Designing an antibody Fv against a Streptomyces helix-turn-helix protein

The target is a helix-turn-helix domain-containing protein from Streptomyces.

Target sequence: MPARLLSIPAVAAALDVDRRTVYRFIAAGDLPVVDLRTGTERSRVRVPAAGLEEFIAKRLVGSPRPRR

Starting Fv, with each chain numbered sequentially: VH: QVQLLESGGKLVKPGGSLRLSCAASGFDFDVFPMIWIRQAPGKGLEWISYISLSGRRIIYADSLMGRFTISRDNAKNSLYLQMNSLRTEDTAVYYCARIGPVMAGGELVGIRFKHWGQGTLVTVSS VL: DIVMTQSPLSLPVTPGEPASISCRSSQSLLNRNGHNNLEWYLQKPGQSPQLLIYLASKRESGVPDRFSGSGSGTDFTLKISRVEAEDAGVYYCMQTLQQPLTFGGGTKVEIK

Predicted starting complex, target first:
Amino acid sequence: MPARLLSIPAVAAALDVDRRTVYRFIAAGDLPVVDLRTGTERSRVRVPAAGLEEFIAKRLVGSPRPRR
Amino acid sequence: QVQLLESGGKLVKPGGSLRLSCAASGFDFDVFPMIWIRQAPGKGLEWISYISLSGRRIIYADSLMGRFTISRDNAKNSLYLQMNSLRTEDTAVYYCARIGPVMAGGELVGIRFKHWGQGTLVTVSS
Amino acid sequence: DIVMTQSPLSLPVTPGEPASISCRSSQSLLNRNGHNNLEWYLQKPGQSPQLLIYLASKRESGVPDRFSGSGSGTDFTLKISRVEAEDAGVYYCMQTLQQPLTFGGGTKVEIK
């Protein structure tokens, strides 16, 4: 199954933050990225959807009770 | 405009089954965790289930006793609640809600529920 | 489970006067980041709940500034500085610190 790749604006909308904050998460290693650069003049950075899900899960408040 | 619309609520006899749907529009559904919350007539609100954005993480309230199944179809922008072995105490308005992140100091510190559907009424009666 | 207790159960208010609603939790709602995971919702008659306050004291966008939240730990208050007719409905507090997510029993605000 192909992995869903999200644009930076899409991630920013999902987290309700500006794009600068998403870039800070990427720089800190908190969000994974895939660079789609094909030798063109600009980088096309994407975030795997599974990476966003993991980011949210690791930081989610209201998580389930600890399992026994 | 973010919109959530529940459907499928109707009168069902005890022991019966029913599937509720929640149609999402105006936002990218597949990057938001979702929940179901219910409200019995004249009563307060009760959280019943959670599903992560991919559907990989699912949590149910203990009171459901394994009778309900939450699912989502991200290609159809839809959230579902399959309800089996229905009891009269399951009579309620069922709401879907989108989990919104809460950021403070550059960190994700909580969640909130800004966007709710209008609700769909399930009545379980002989 | 974290039990959320609201008082009063019913609150008749004259338009233009203040209102105050209490919510207490059976456990501290202070998370590891130093924030209280406590929210306030208003359910107007015939409507779904609408978010007013999150993190105990932060107003959601579009919510009038007559609504304010305060408190920390286990004791929280929602205040309406000057009640208007459209403020009638049932107010719920909710904790989002841990599952199961739980609500207070509600406070019915009635305009006299």
């Amino acid at each position: 199954m192909p992995a869903r790749l999200l644009s930076i604006p899409a991630v920013a909308a999902a987290l309700d933050v500006d794009r600068r904050t998403v870039y800070r998460f990427i720089a800190a290693g908190d969000l994974p990225v895939v660079d789609l650069r094909t030798g063109t003049e600009r980088s096309r950075v994407r975030v795997p959807a599974a990476g966003l899900e993991e980011f949210i899960a690791k930081r989610l408040v209201g998580s389930p009770r600890p399992r026994r | 405009q973010v919109q959530l619309l529940e459907s499928g609520g109707k009168l069902v006899k005890p022991g019966g089954s029913l599937r509720l749907s929640c149609a999402a529009s105006g936002f990218d559904f597949d990057v938001f965790p979702m929940i179901w919350i219910r409200q019995a007539p004249g009563k307060g609100l009760e959280w019943i289930s959670y599903i992560s954005l991919s559907g990989r993480r699912i949590i149910y309230a203990d009171s459901l006793m394994g009778r309900f199944t939450i699912s989502r179809d991200n290609a159809k922008n839809s959230l579902y609640l399959q309800m089996n072995s229905l009891r009269t105490e399951d009579t309620a308005v069922y709401y879907c809600a989108r989990i919104g992140p809460v950021m403070a100091g550059g960190e994700l510190v909580g969640i909130r529920f800004k966007h709710w559907g209008q609700g769909t009424l399930v009545t379980v009666s002989s | 489970d974290i039990v959320m207790t609201q008082s009063p159960l019913s609150l008749p208010v004259t338009p233009g006067e203040p209102a105050s609603i209490s919510c207490r939790s059976s456990q501290s709602l202070l998370n590891r980041n130093g924030h209280n995971n406590l929210e306030w919702y208003l359910q107007k008659p015939g409507q779904s709940p609408q978010l007013l306050i999150y993190l105990a004291s932060k107003r959601e966008s579009g919510v009038p500034d007559r609504f304010s939240g305060s408190g920390s730990g286990t004791d929280f208050t929602l205040k309406i500085s000057r009640v208007e007719a459209e403020d009638a409905g049932v107010y719920y507090c909710m904790q989002t610190l841990q599952q199961p997510l739980t609500f207070g029993g509600g406070t019915k605000v009635e305009i006299k």

All structures and binding effects described here are computed, and only experiments could confirm them.

The first design makes the mutation P100S in light-chain CDR3 and scores level with the starting Fv. Serine is more flexible and polar than proline, but neither version can be placed reliably on the target, so there are no contacts to compare. The starting Fv remains the working design, the one on which new mutations are made.

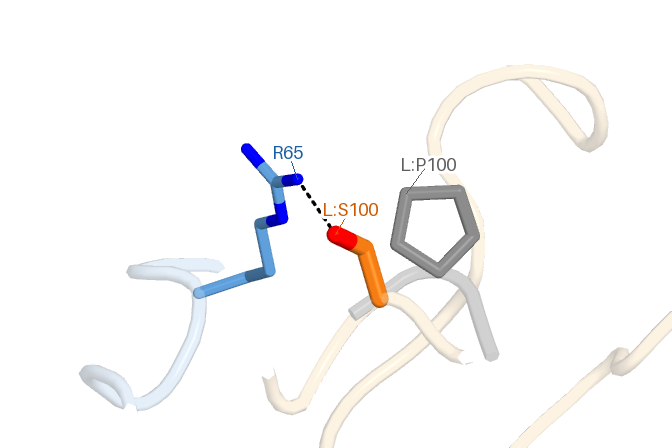
Light P100S near target R65, with the old side chain in gray, the new one in orange and the target in blue. Here and below, any dashes link polar atoms that lie close in one sampled model; the text goes by what most predictions agree on, which may be fewer bonds.

Design 2 combines heavy S54H, in CDR2, with light T96M, in CDR3, and comes out behind in the prediction. Its placement is still uncertain, so contacts cannot explain the loss, and neither mutation can be blamed alone. Both are dropped.

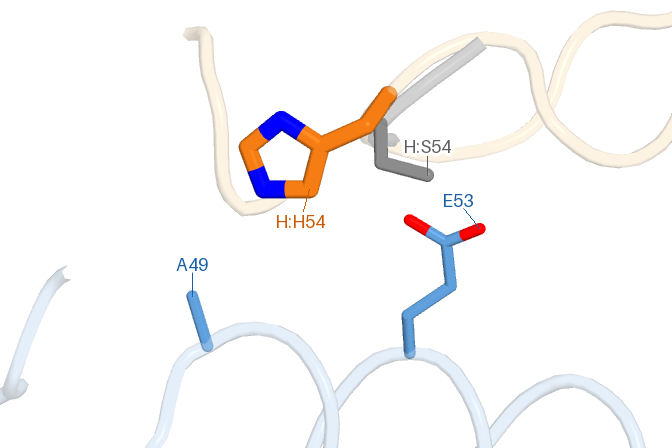
Heavy S54H beside target A49 and E53.

Design 3 carries heavy S54L and is predicted to bind far more tightly. The Fv now takes a defined position, with heavy L54 lying against target A49, A50 and E53 and its backbone hydrogen-bonded to that glutamate. Alanines leave a shallow nonpolar patch on a helix, which leucine probably covers better than a small, polar serine can. This becomes the working design.

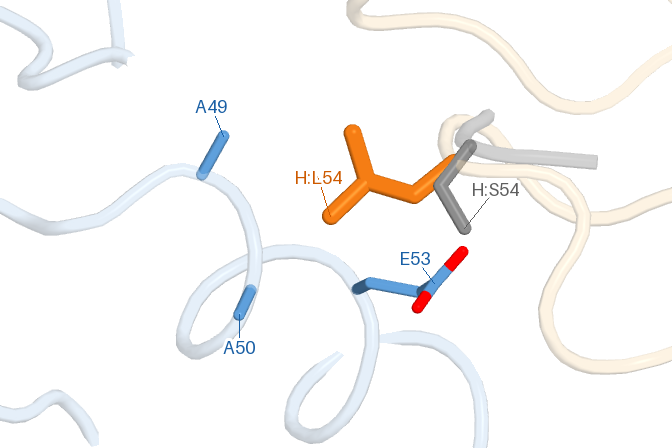
Heavy S54L with target A49, A50 and E53.

In design 4, heavy G106Q in CDR3 gives a predicted loss. The glycine's backbone hydrogen-bonds to target R24, whereas glutamine rests against that arginine and hydrogen-bonds to both it and target T21. Elsewhere, a backbone hydrogen bond between light L97 and target G62 disappears. The new local contacts may come at the expense of the wider fit, and glycine is kept.

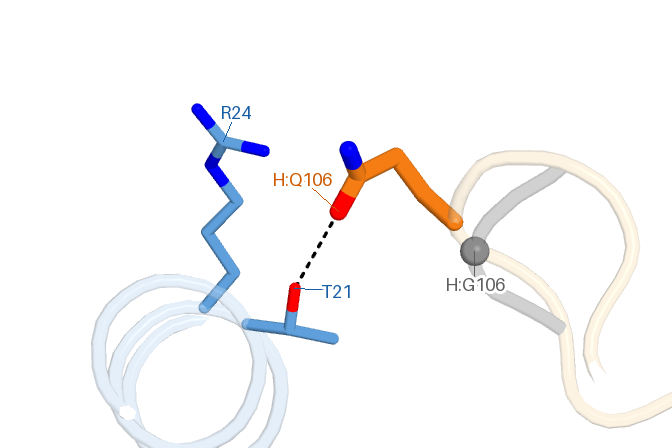
Heavy G106Q with target T21 and R24.

Design 5, heavy L53V in CDR2, scores far below the working design. The leucine sits against target L52 and E53, and with valine the complex no longer has a dependable arrangement. Valine is also hydrophobic but is a carbon shorter, so it may fail to reach the helix. The mutation is discarded.

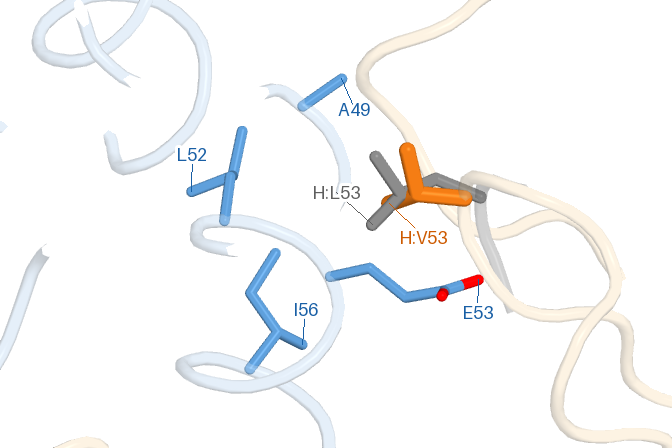
Heavy L53V with target A49, L52, E53 and I56.

Design 6 introduces heavy R56S in the same loop and leaves the prediction about unchanged. Arginine contacts target A50 and E53 and forms salt bridges with target E53 and E54, while serine offers only a hydrogen bond to target E53. Salt bridges often yield little once the cost of removing water from the charges is paid, which may be the case here. The working design keeps arginine.

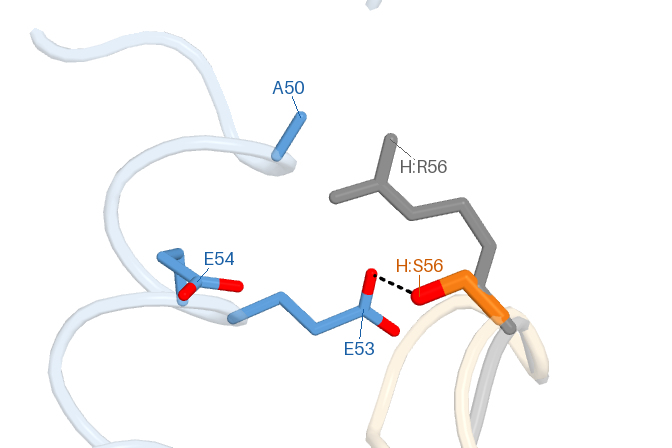
Heavy R56S with target A50, E53 and E54.

With heavy L54Y, design 7 is predicted to bind far more weakly. The leucine's fit against target A49, A50 and E53 gives way to an uncertain placement of the whole Fv. Since serine also fares poorly here, the site seems to suit a medium-sized aliphatic group, with tyrosine's rigid ring perhaps too bulky. Leucine stays.

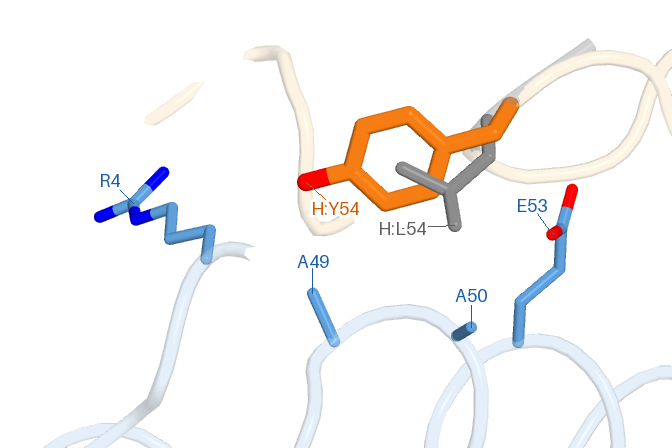
Heavy L54Y with target R4, A49, A50 and E53.

Design 8 makes heavy R56K and comes out behind in the prediction. Lysine touches target E53 and forms a backbone hydrogen bond to it, but lacks arginine's salt bridges and its contact with target A50. Serine gives those up without penalty, so they do not explain the result. The separation of heavy Y50 from target L60, seen with lysine, may contribute. Arginine is retained.

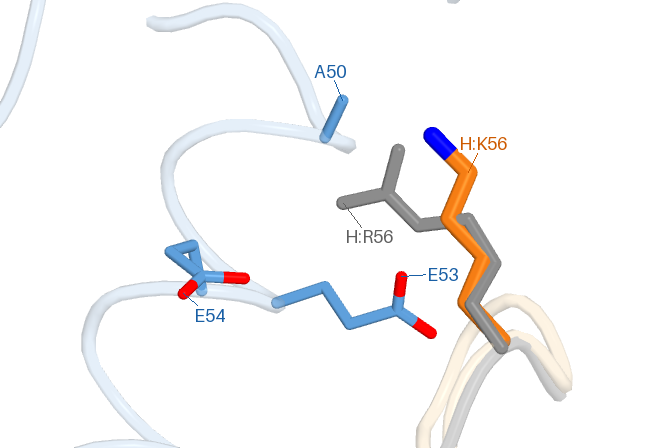
Heavy R56K with target A50, E53 and E54.

Heavy Y50F, the CDR2 mutation in design 9, scores below the working design. Without its hydroxyl, the ring contacts target V61 instead of L60. Heavy I59 also meets target V61, and heavy R56 gains a backbone hydrogen bond to target E53, but light L97 loses its bond to target G62. This suggests a less favorable seating of the target loop, and tyrosine stays.

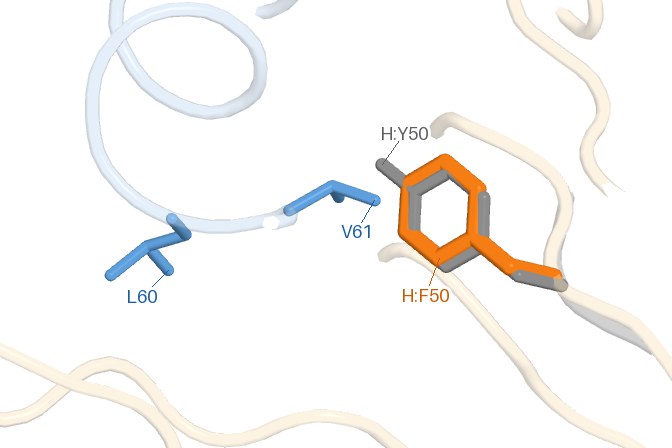
Heavy Y50F with target L60 and V61.

Design 10 carries heavy L53A, and the result is a large predicted loss. Where leucine presses against target L52 and E53, alanine only grazes the glutamate. A new contact from heavy F32 to target A14 and a hydrogen bond from light Q98 to target R65 do not compensate. Together with valine, this points to a need for enough nonpolar bulk at heavy position 53. Alanine is rejected.

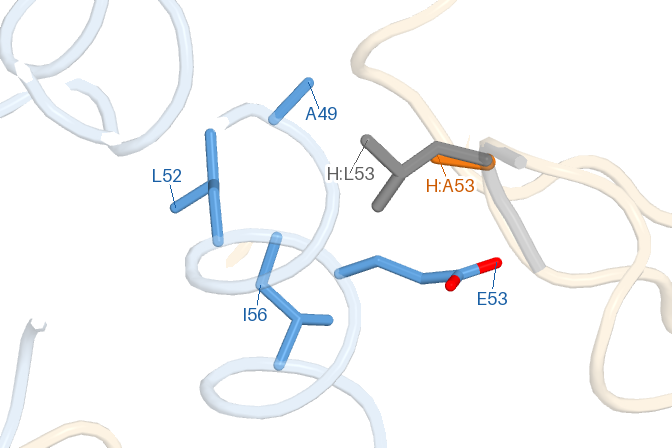
Heavy L53A with target A49, L52, E53 and I56.

Design 11 pairs heavy G55N with heavy L108I and scores far below the working design. In CDR2, glycine's backbone hydrogen bond to target E53 is replaced by a glancing contact. In CDR3, isoleucine keeps leucine's contact with target R59 and adds target F55 and I56. Heavy F32 reaches target A14 and heavy R112 forms a salt bridge with target D16, while heavy G106 loses its bond to target R24. Glycine may allow a backbone shape that CDR2 needs, but the mutations are not tested separately. Neither is kept.

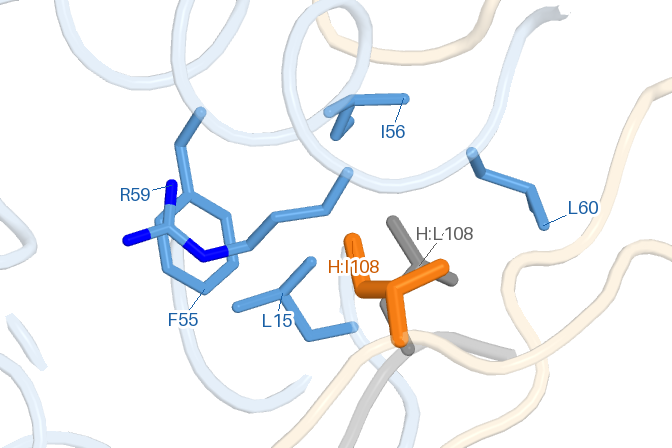
Heavy L108I with target L15, F55, I56, R59 and L60.

Design 12 pairs heavy L53I with heavy P101I and comes out ahead in the prediction. Both positions keep their partners: target L52 and E53 for heavy I53, and target L15 for heavy I101 in CDR3. Unlike valine and alanine, isoleucine preserves leucine's volume, while replacing proline can free a loop to adjust. Heavy F32 gains contact with target A14, and heavy R112 forms a salt bridge with target D16. Heavy I111 leaves target L60, and the hydrogen bonds from heavy G106 to target R24 and light L97 to target G62 are lost. This mixed exchange gives neither mutation sole credit, and both enter the working design.

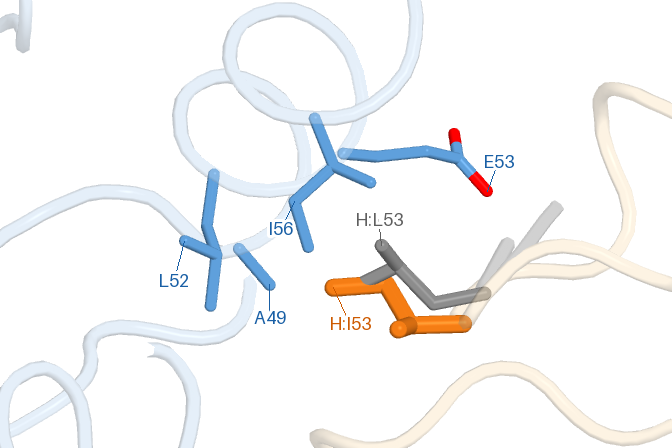
Heavy L53I with target A49, L52, E53 and I56.

In design 13, heavy D30E in CDR1 brings a predicted gain. Either acid forms a salt bridge with target R4, although heavy D28 now loses its own bridge to that arginine. Heavy M103 gains contact with target L15, and light L97 regains its backbone bond to target G62. Glutamate's extra reach may preserve the charge pair while letting the other loops settle. The mutation joins the working design.

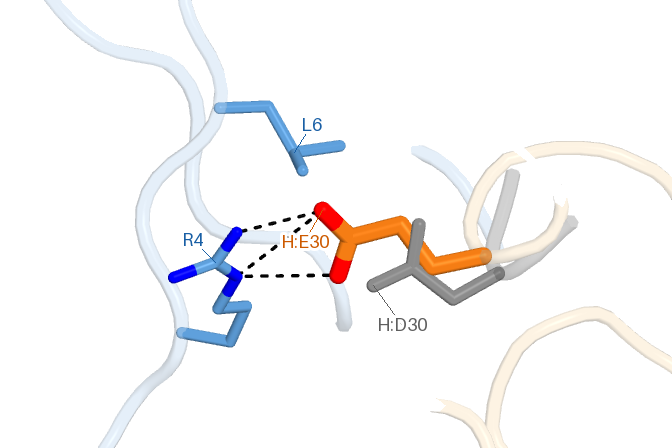
Heavy D30E with target R4 and L6.

Design 14 makes heavy R56S on this updated background and scores about the same. Serine keeps the backbone hydrogen bond to target E53 and replaces the salt bridge with a hydrogen bond, while giving up packing against target A50 and E53. A positive charge again appears dispensable here. The working design is unchanged.

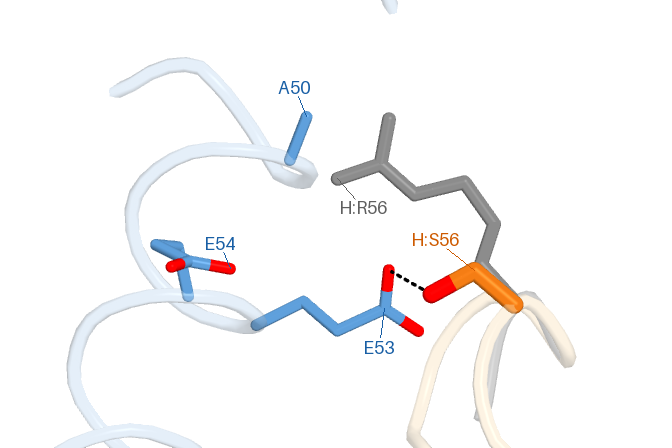
Heavy R56S beside target A50, E53 and E54.

Heavy E107R reverses a CDR3 charge in design 15, with no clear predicted gain or loss. Neither side chain makes lasting contact with the target, which probably explains why so drastic a change matters so little. Glutamate stays.

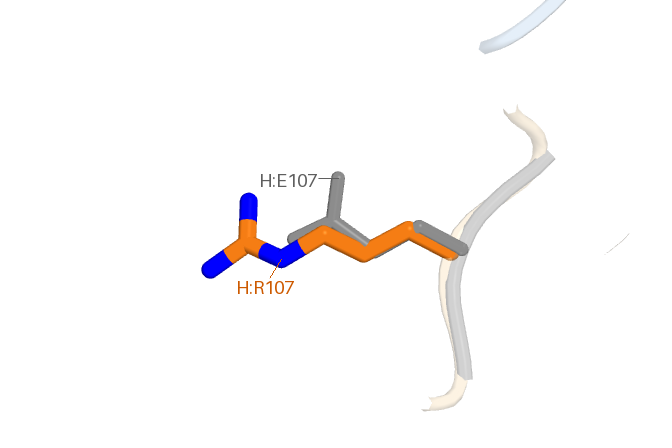
Heavy E107R, with no target residue near enough to be drawn.

Design 16 combines heavy R56S with light Q99L and comes out roughly even in the prediction. Serine again trades arginine's packing and salt bridge for hydrogen bonding to target E53. Light Q99 makes a backbone hydrogen bond to target G62 and lies against target P64, whereas leucine simply rests on the glycine. Light L97 also loses its bond to target G62, so these bonds seem either modest in value or offset by the new contact. Neither mutation is adopted.

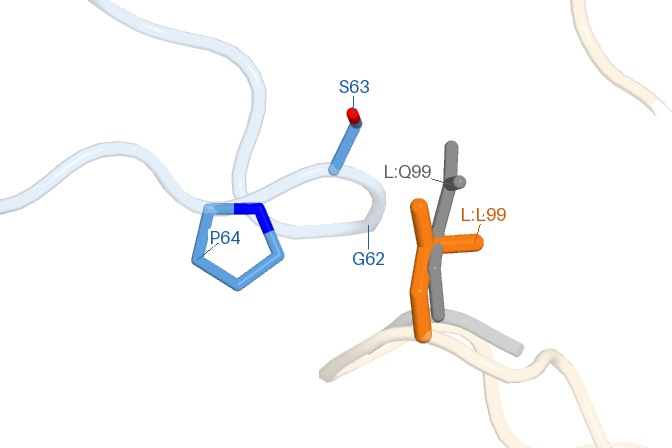
Light Q99L with target G62, S63 and P64.

The best overall is design 13, which carries heavy D30E, L53I, S54L and P101I. It has a confidently modelled interface and is predicted to bind far more tightly than the starting Fv.

Final sequence: VH: QVQLLESGGKLVKPGGSLRLSCAASGFDFEVFPMIWIRQAPGKGLEWISYISILGRRIIYADSLMGRFTISRDNAKNSLYLQMNSLRTEDTAVYYCARIGIVMAGGELVGIRFKHWGQGTLVTVSS VL: DIVMTQSPLSLPVTPGEPASISCRSSQSLLNRNGHNNLEWYLQKPGQSPQLLIYLASKRESGVPDRFSGSGSGTDFTLKISRVEAEDAGVYYCMQTLQQPLTFGGGTKVEIK

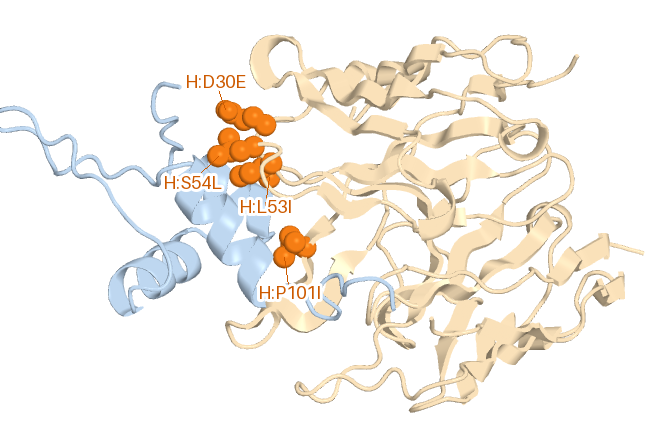
The final complex, with the target in pale blue, the Fv in pale orange and the side chains that differ from the start as orange spheres.

Against this target, the predictions chiefly favor a close fit of heavy CDR2 to the helix around target A49 to E54. Heavy position 54 does best with leucine over the alanine patch, and heavy position 53 with leucine or isoleucine against target L52. Heavy S52 and the backbone of heavy residues 54 to 56 supply hydrogen bonds to target E53. Arginine or serine serves at heavy position 56, and tyrosine is preferred at heavy position 50, beside target L60.

Around this core, the predictions favor glutamate at heavy position 30 to pair with target R4. The best model also covers target L15 with nonpolar heavy I101 and M103 and matches target D16 with heavy R112, though their separate contributions are untested. The changes to avoid in the heavy chain are a smaller side chain at 53, serine or tyrosine at 54, lysine at 56, phenylalanine at 50, glutamine at 106, and G55N together with L108I. Added contacts at a mutated residue are no guarantee of a predicted gain, because the fit of the other loops can change with them.